A tryptophan flanked by a proline and a lysine was the most distinctive residue of the site on rubrerythrin, the target of this 67-residue helical minibinder.

Target sequence: MKPTENLGSFLAHAVVLEDEAAQRYDELAEAMRQHNNPEVTDLFERMAGYSRLHRAEATDLAERYAGGLPALKPWEFNWPGMESPESASMEGSHYLMTAHHALKLALGAERSAQAFYAGVAAAATTDRIRELATEFAEEEADHARQLIDWLERVPPPDPGWDEDLDPPVEVE

Starting binder: MTLVERLMEQLQAAYDSGVSHEELYATSKRLYDELDAHVEDPNDPDVKHLFRILRYLMRQNAREIAQ

Computed backbone of the complex, before any changes:
């Protein structure tokens, strides 16, 4: 079922996105803790918290308005407008990652989520899906703005980091 | 049957049979490597979709194994 046409499907997609976001922020927070960067660690812990709250909100909306979350198989998900942020995973760069690299990865992931929600909003067949997807896209845009503000406050990366084909790899 | 269709059927059969997290991880990785080695057009939407599913399953099952 397409997330643009079925409220339960849309909310099931949102739950997966928010769950993946929470796990990503936990991993980024741990990487920053290992680099003794408590301010960015705290930021990522708060972002993980926001993602868990959004996951809970999507689950609650599904219970109240869609008869619960549908049990979609992995191949039943359809991610229009979203790149595949898992292929730009942080896994090869955790303990060597700078705050700048971590913030860039987080920003890319937030922009991918925003693109998904905006894509659903643009193609939604019901007002309920359009309104929720628009609201969720705006929330992701706000998260992206926070990350951009933090990027302006951390040291720039060393020259040549974006040409390294080994970890860490810039988000693409 | 195309490469993507064949690999998708193997994935769905493994998933639906309820294999362990370790087995589903191993199956997902094997199918990923086979797709990567034999795909002719990596920009085919069906190829991209299958790669995404396989990466997702590897990540999720690795987390379950680590718990």
């Amino acid at each position: 079922m397409k997330p643009t046409e079925n409220l339960g499907s849309f909310l099931a997609h949102a739950v997966v996105l928010e769950d993946e976001a929470a796990q990503r922020y936990d991993e980024l927070a741990e990487a920053m803790r290992q680099h003794n960067n408590p301010e960015v660690t705290d930021l990522f812990e708060r972002m993980a918290g926001y993602s868990r709250l959004h996951r809970a909100e999507a689950t609650d909306l599904a219970e109240r308005y869609a008869g619960g979350l549908p049990a979609l198989k992995p191949w039943e998900f359809n991610w229009p407008g979203m790149e595949s942020p898992e292929s730009a995973s942080m896994e090869g760069s955790h303990y060597l990652m700078t705050a700048h690299h971590a913030l860039k990865l987080a920003l890319g992931a937030e922009r991918s989520a925003q693109a998904f929600y905006a894509g659903v909003a643009a193609a939604a067949t019901t007002d309920r899906i359009r309104e929720l997807a628009t609201e969720f896209a705006e929330e992701e845009a706000d998260h992206a703005r926070q990350l951009i503000d933090w990027l302006e406050r951390v040291p720039p990366p060393d020259p040549g980091w974006d040409e390294d084909l080994d970890p860490p790899v810039e988000v693409e | 049957m195309t490469l993507v269709e064949r690999l998708m059927e193997q994935l769905q059969a493994a998933y639906d049979s309820g294999v362990s997290h370790e087995e589903l991880y191993a199956t997902s990785k094997r199918l990923y490597d086979e797709l990567d080695a034999h795909v002719e057009d990596p920009n085919d939407p069906d190829v991209k979709h299958l790669f995404r599913i396989l990466r997702y399953l590897m990540r999720q099952n690795a987390r379950e194994i680590a718990q």

In the starting complex, binder helix 1 laid Met8, Gln12 and Tyr15 against that tryptophan, Trp75, while Asp16 paired with target Lys73. From helix 3, Ile53 and Leu57 met target Pro74, Tyr56 covered target Val16 and Glu20, and Arg59 formed salt bridges with target glutamates.

All structures and binding changes here were computed, not measured. Each mutant was made from, and compared with, the best design so far, called the reference.

## Gln12Lys + Ile53Thr

Computed binding went up with Gln12Lys + Ile53Thr, and this mutant became the reference. Lys12 still lay against target Trp75, and Thr53 kept the isoleucine's contacts with Pro74 and Trp75. Binder His49 newly packed against Trp75 and hydrogen-bonded to its backbone. The smaller threonine may have let helix 3 settle closer, but neither substitution was tested alone.

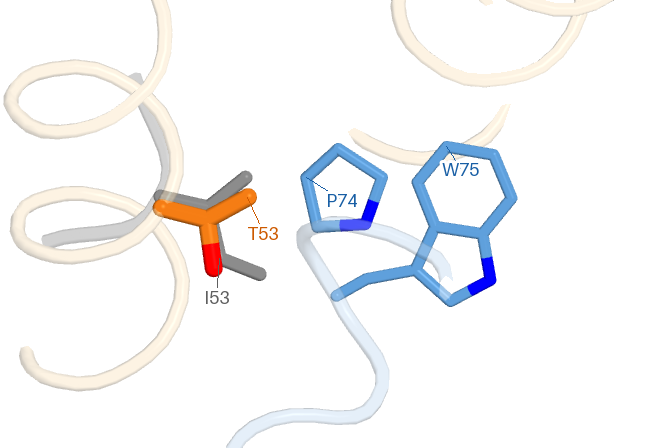
Ile53Thr beside target Pro74 and Trp75, with the old side chain gray, the new one orange and target residues blue. Throughout, dashed lines are the polar contacts of just the one model drawn; the text goes by what most predictions agree on, which may be fewer bonds.

## Ser28Ala

Ser28Ala left computed binding about the same and was not kept. Neither side chain at this helix 2 position made steady contact with the target.

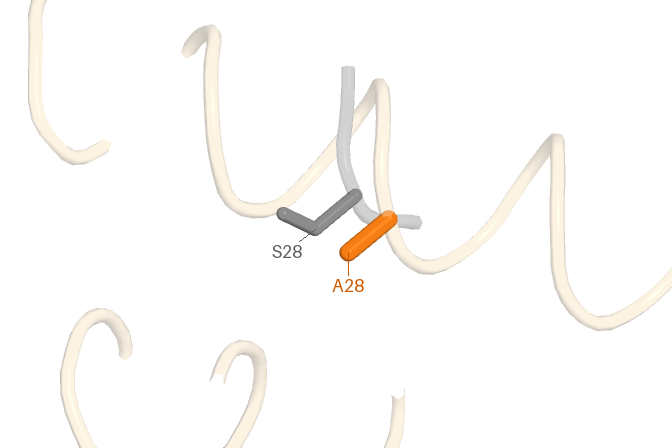
Ser28Ala, with no target residue near enough to draw.

## Asp16Asn

The Asp16Asn mutant was level with the reference by the score, so aspartate stayed. The neutral amide gave up the salt bridge to target Lys73 and only grazed Lys73 and Trp75. That ion pair apparently added little, as is common where water competes for the charges.

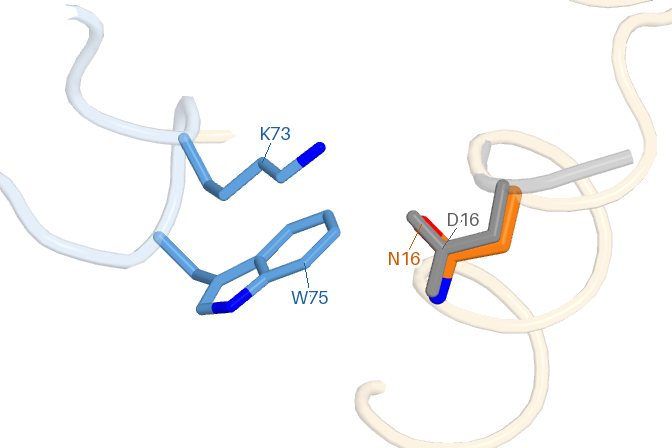
Asp16Asn near target Lys73 and Trp75.

## Arg55Glu

With Arg55Glu, the binder was predicted to bind more tightly, and the substitution was carried forward. Arg55 had no steady partner, whereas Glu55 brushed target Ser84, Pro85 and Glu86 in a shifted pose. Such light contacts hardly explain the gain. Reversing a charge on the arginine-rich helix 3 may have changed how it sat.

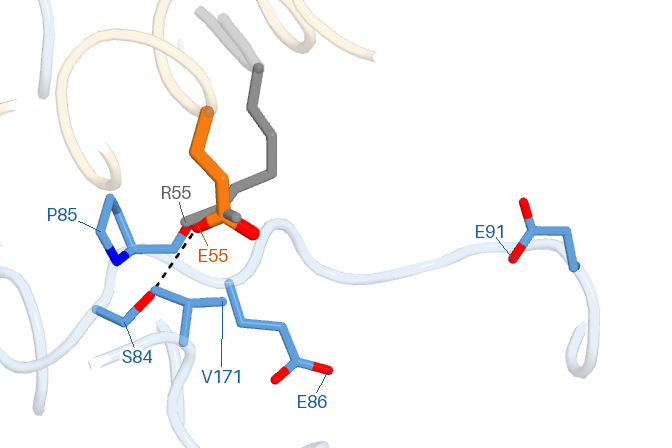
Arg55Glu with target Ser84, Pro85, Glu86, Glu91 and Val171.

## Lys12Leu

Lys12Leu was inferior by the score and was dropped. Leucine still touched target Trp75, but the binder moved and its Asp16 lost the salt bridge to Lys73. Given the neutral result of Asp16Asn, that loss seems an incomplete explanation. A long side chain with a polar tip may suit this position better than a branched hydrocarbon.

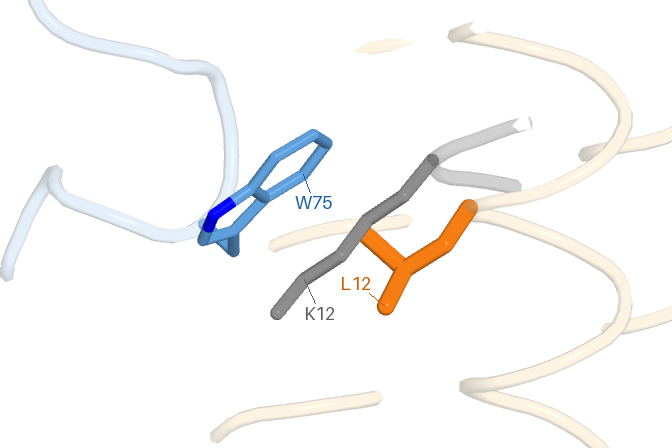
Lys12Leu against target Trp75.

## Pro42Ile + Phe51Pro

Computed binding went down with Pro42Ile + Phe51Pro, and the reference stood. Neither position held a target contact before or after, yet the pose changed. Binder His49 lost its hold on Trp75 and Tyr56 left Pro74, although Leu11 reached Trp75. Proline lacks the backbone hydrogen a helix needs and plausibly distorted helix 3, but the loop substitution may also have contributed.

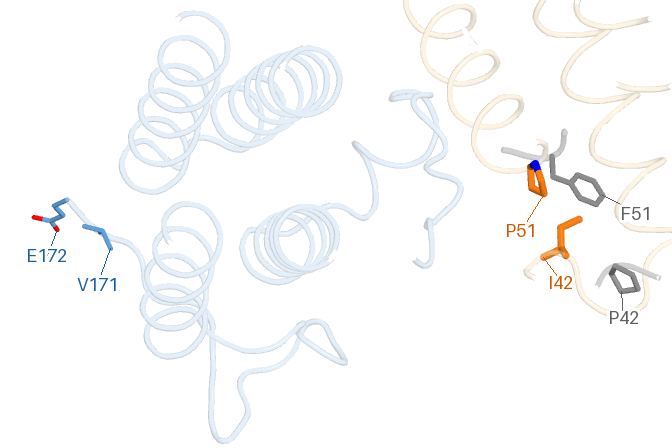
Pro42Ile + Phe51Pro with target Val171 and Glu172.

## Lys48Ile + Glu55Arg

The Lys48Ile + Glu55Arg mutant was predicted to bind more weakly and was set aside. Position 48 stayed clear of the target. In a shifted pose, the restored Arg55 only grazed target Ser84, without the glutamate's light contacts to Pro85 and Glu86. This agreed with the earlier preference for Glu55, without clearing Lys48Ile of a role.

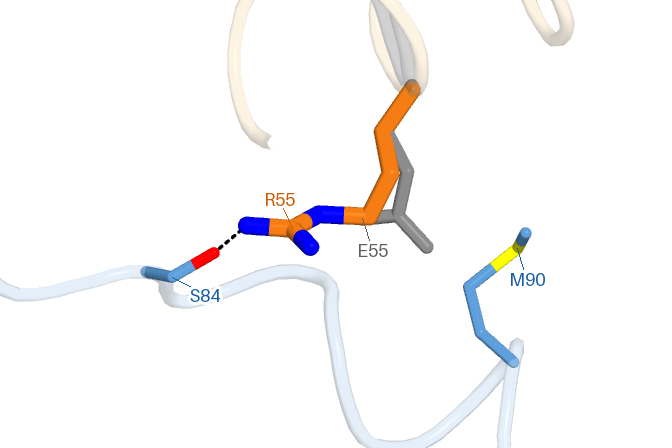
Glu55Arg near target Ser84 and Met90, with the old binder laid onto the new pose.

## Lys12Ala + Arg59Met

Lys12Ala + Arg59Met sent computed binding sharply down, and neither was kept. Ala12 still touched target Trp75, now joined by binder Leu11. Met59 rested against target Ser87 but could not replace the arginine's salt bridge to Glu20. Losing that charge pair was a likely cost, perhaps compounded by the shorter side chain at position 12.

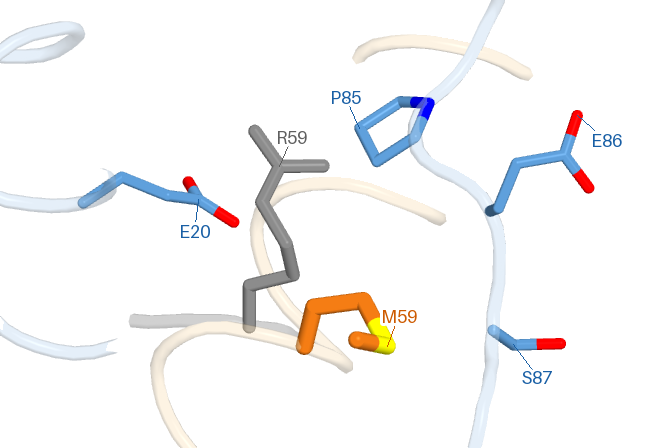
Arg59Met with target Glu20, Pro85, Glu86 and Ser87.

## Pro42Arg + Glu55Arg

By the score, Pro42Arg + Glu55Arg was inferior, leaving the reference in place. Neither arginine found a steady target partner, the binder shifted, and its Arg59 lost the salt bridge to Glu20. Arginine at position 55 again accompanied a decline, though again alongside another substitution.

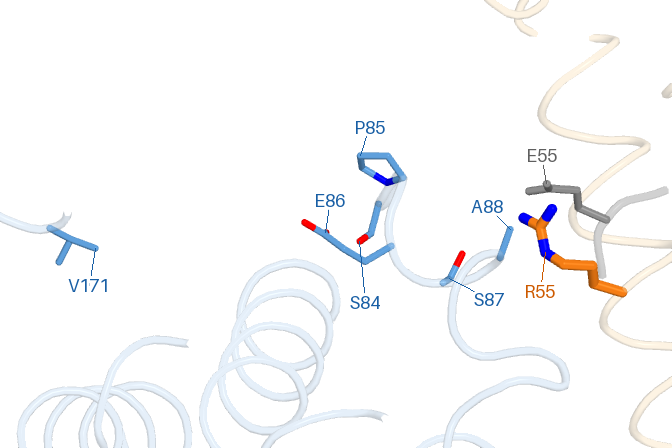
Glu55Arg with target Ser84 through Ala88 and Val171.

## Phe51Tyr + Leu57Ile

Predicted binding held steady with Phe51Tyr + Leu57Ile, which was not adopted. Position 51 remained outside the interface, and Ile57 met target Pro74 as leucine had. The proline ring seemed to accept either aliphatic isomer.

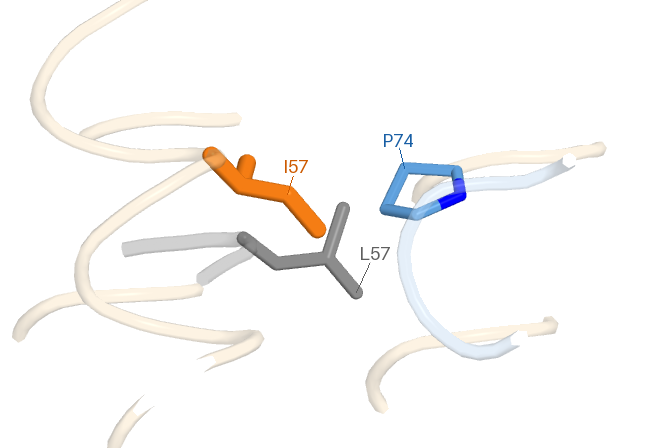
Leu57Ile against target Pro74.

## Ser28Ala again

Tried on the current reference, Ser28Ala again made no appreciable difference to computed binding. The position still lacked a stable target contact, and serine was retained.

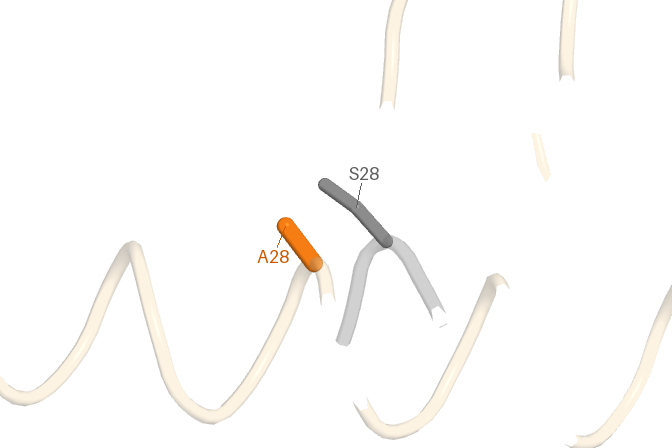
Ser28Ala, with no target residue within drawing range.

## Glu64Ala

Glu64Ala was superior by the score and became the new reference. Neither residue made steady contact with the target, so the contacts do not explain the result. Alanine favors helices, and removing a negative charge might ease the approach to an acidic target, but both ideas are conjecture.

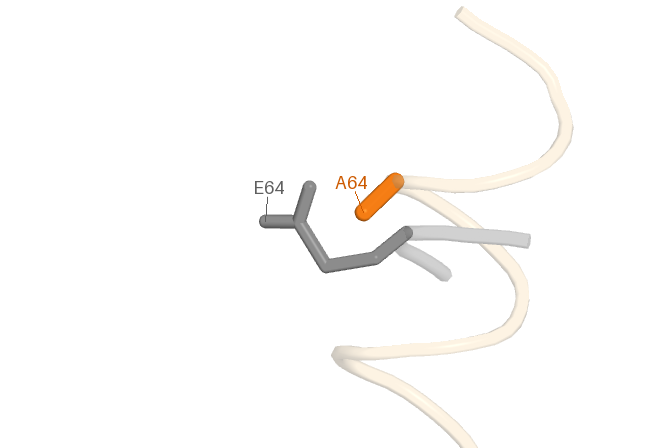
Glu64Ala, with no target residue close enough to show.

## Thr27Val

Computed binding was essentially unchanged by Thr27Val, so threonine stayed. The substitution exchanged a hydroxyl for a methyl group on helix 2, and neither form engaged the target.

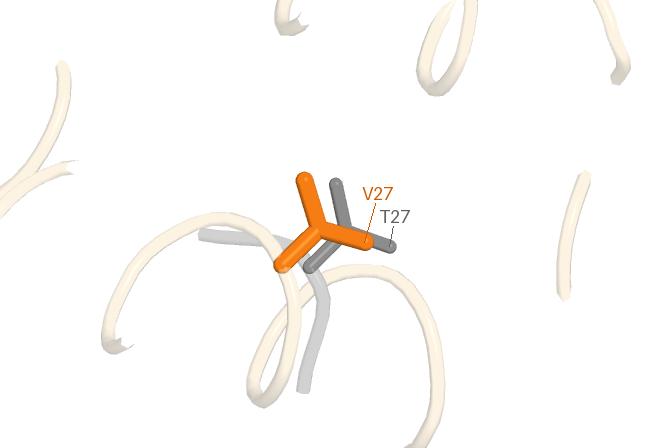
Thr27Val, with no target residue near enough to appear.

## Met8Phe

The Met8Phe mutant was predicted to bind more weakly and was discarded. Both side chains lay against target Trp75, so no lost contact accounted for the decline. Flexible methionine may follow the surface of the indole better than a rigid phenyl ring can.

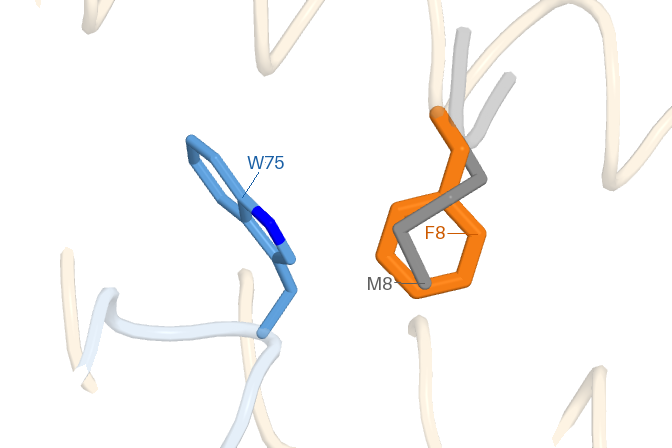
Met8Phe against target Trp75.

## Thr53Tyr + Tyr56Val

Thr53Tyr + Tyr56Val was far inferior by the score and was not kept. In the reference, Thr53 lay against target Pro74 and Trp75, while Tyr56 spanned Val16, Glu20 and Pro74. The mutant could not be placed reliably, so its contacts are unknown. Crowding at position 53 and loss of the broad ring at 56 were both plausible causes.

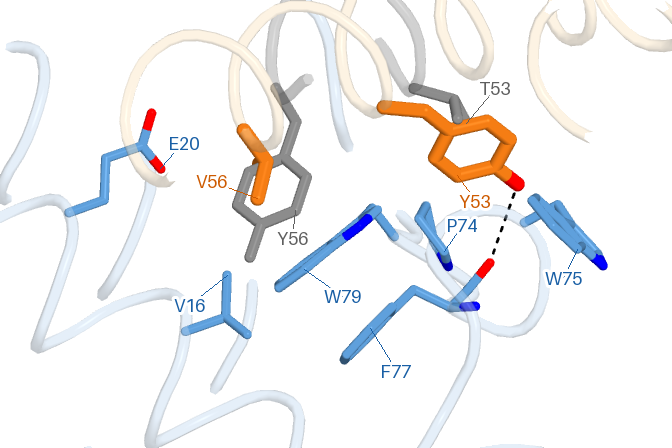
Thr53Tyr + Tyr56Val with target Val16, Glu20, Pro74, Trp75, Phe77 and Trp79.

## Thr53Phe

With Thr53Phe alone, computed binding went down steeply, and threonine was retained. Phenylalanine still reached target Pro74 and Trp75, but the binder was displaced. Its His49 lost both the packing and the backbone hydrogen bond with Trp75, and Tyr15 left Lys73. A new hydrogen bond from Tyr56 to target Glu20 did not compensate. The ring was probably too bulky, in keeping with the results for mutants carrying threonine or tyrosine here.

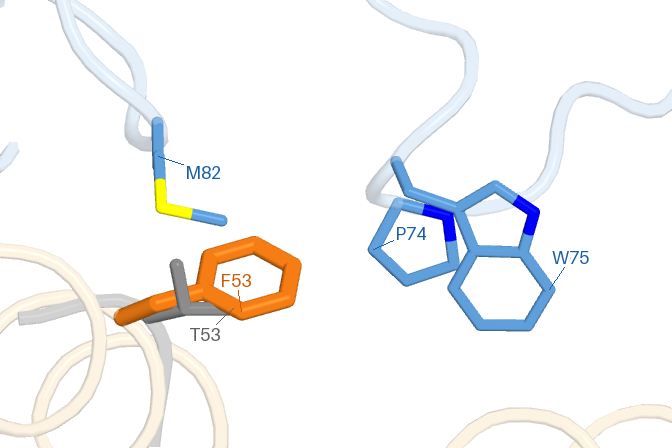
Thr53Phe with target Pro74, Trp75 and Met82, the old binder laid onto the new pose.

## Met8Leu + Tyr15Arg

The Met8Leu + Tyr15Arg mutant was predicted to bind far more weakly and was dropped. Met8 had touched target Trp75, and Tyr15 had stretched across Lys73, Pro74 and Trp75, but no trustworthy arrangement emerged for their replacements. Trading an aromatic ring for a positive charge beside Lys73 was the more drastic change chemically, although its effect was not isolated.

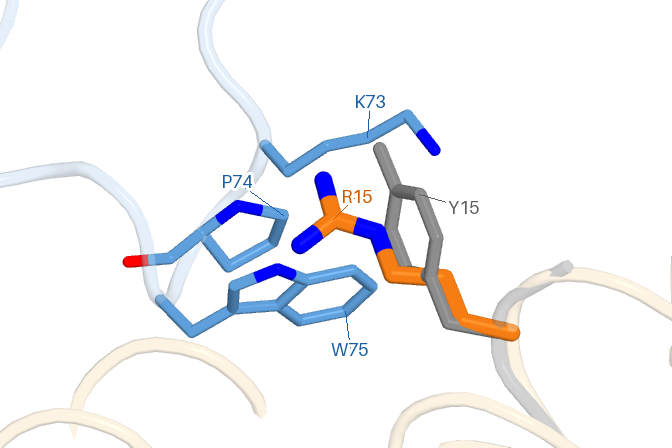
Tyr15Arg with target Lys73, Pro74 and Trp75, the mutant laid onto the earlier design's pose.

## Leu57Trp + Arg59Tyr

Leu57Trp + Arg59Tyr brought computed binding down, and the reference stood. Trp57 stayed on target Pro74, while Tyr59 lay against Glu20 and Gln23 without the former salt bridge. As the pose shifted, binder Arg52 paired with Glu20 and gave up its hydrogen bond to the Met82 backbone. Binder Leu11 reached Trp75 and His49 bonded to the Phe77 backbone, but Asp16 parted from Lys73 and Tyr56 from Glu20. The substitute ion pair may have softened the cost of fitting in two aromatic rings.

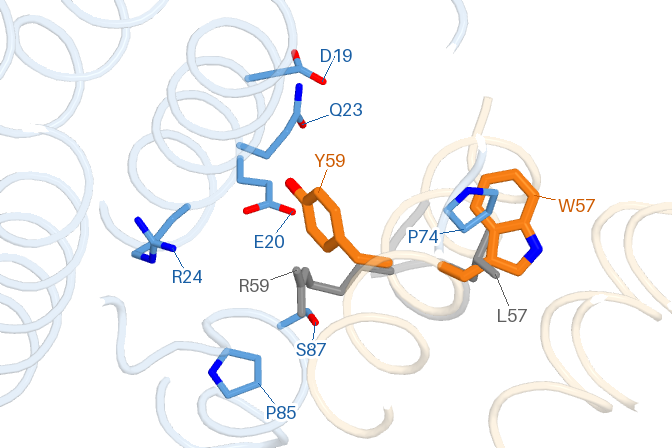
Leu57Trp + Arg59Tyr with nearby target residues, including Glu20, Gln23 and Pro74.

## The resulting design

The best design carried Gln12Lys + Ile53Thr + Arg55Glu + Glu64Ala. It was predicted to bind far more tightly than the starting binder, with a confidently modelled interface.

Final binder: MTLVERLMEQLKAAYDSGVSHEELYATSKRLYDELDAHVEDPNDPDVKHLFRTLEYLMRQNARAIAQ

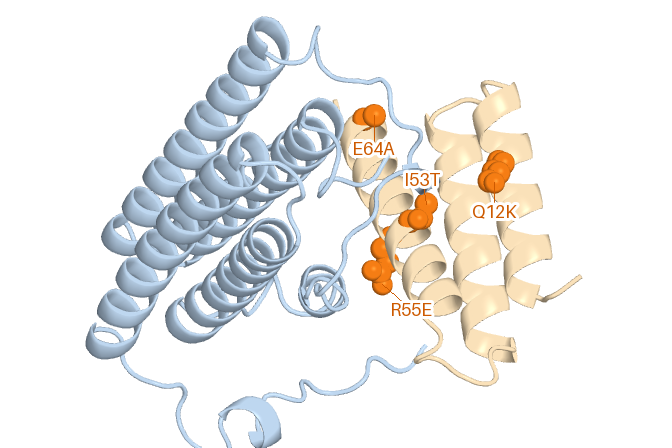
The whole final complex, with the target pale blue, the binder pale orange and side chains that differ from the start as orange spheres.

The predictions favored a close fit around target Pro74 and Trp75. On the binder, that meant flexible Met8, long and polar-tipped Lys12, aromatic Tyr15, small Thr53, and leucine or isoleucine at 57. His49 and Arg52 added hydrogen bonds to the target backbone. Along the target's acidic helix, the favored design placed the Tyr56 ring over Val16 and Glu20 and supplied positive charge, with Arg59 pairing with Glu20, and Arg63 with Glu20 and Glu27. The evidence for Tyr15, Tyr56, Leu57 and Arg59 came only from double mutants, and His49, Arg52 and Arg63 were never varied.

Outside these main contacts, the predictions preferred Glu55 and Ala64 and were indifferent to the helix 2 substitutions tried. They argued most clearly against an aromatic ring at 53, and also against phenylalanine at 8, leucine at 12 and arginine at 55. Less directly, they discouraged proline within helix 3, removal of the tyrosines at 15 and 56, and loss of the positive charge at 59.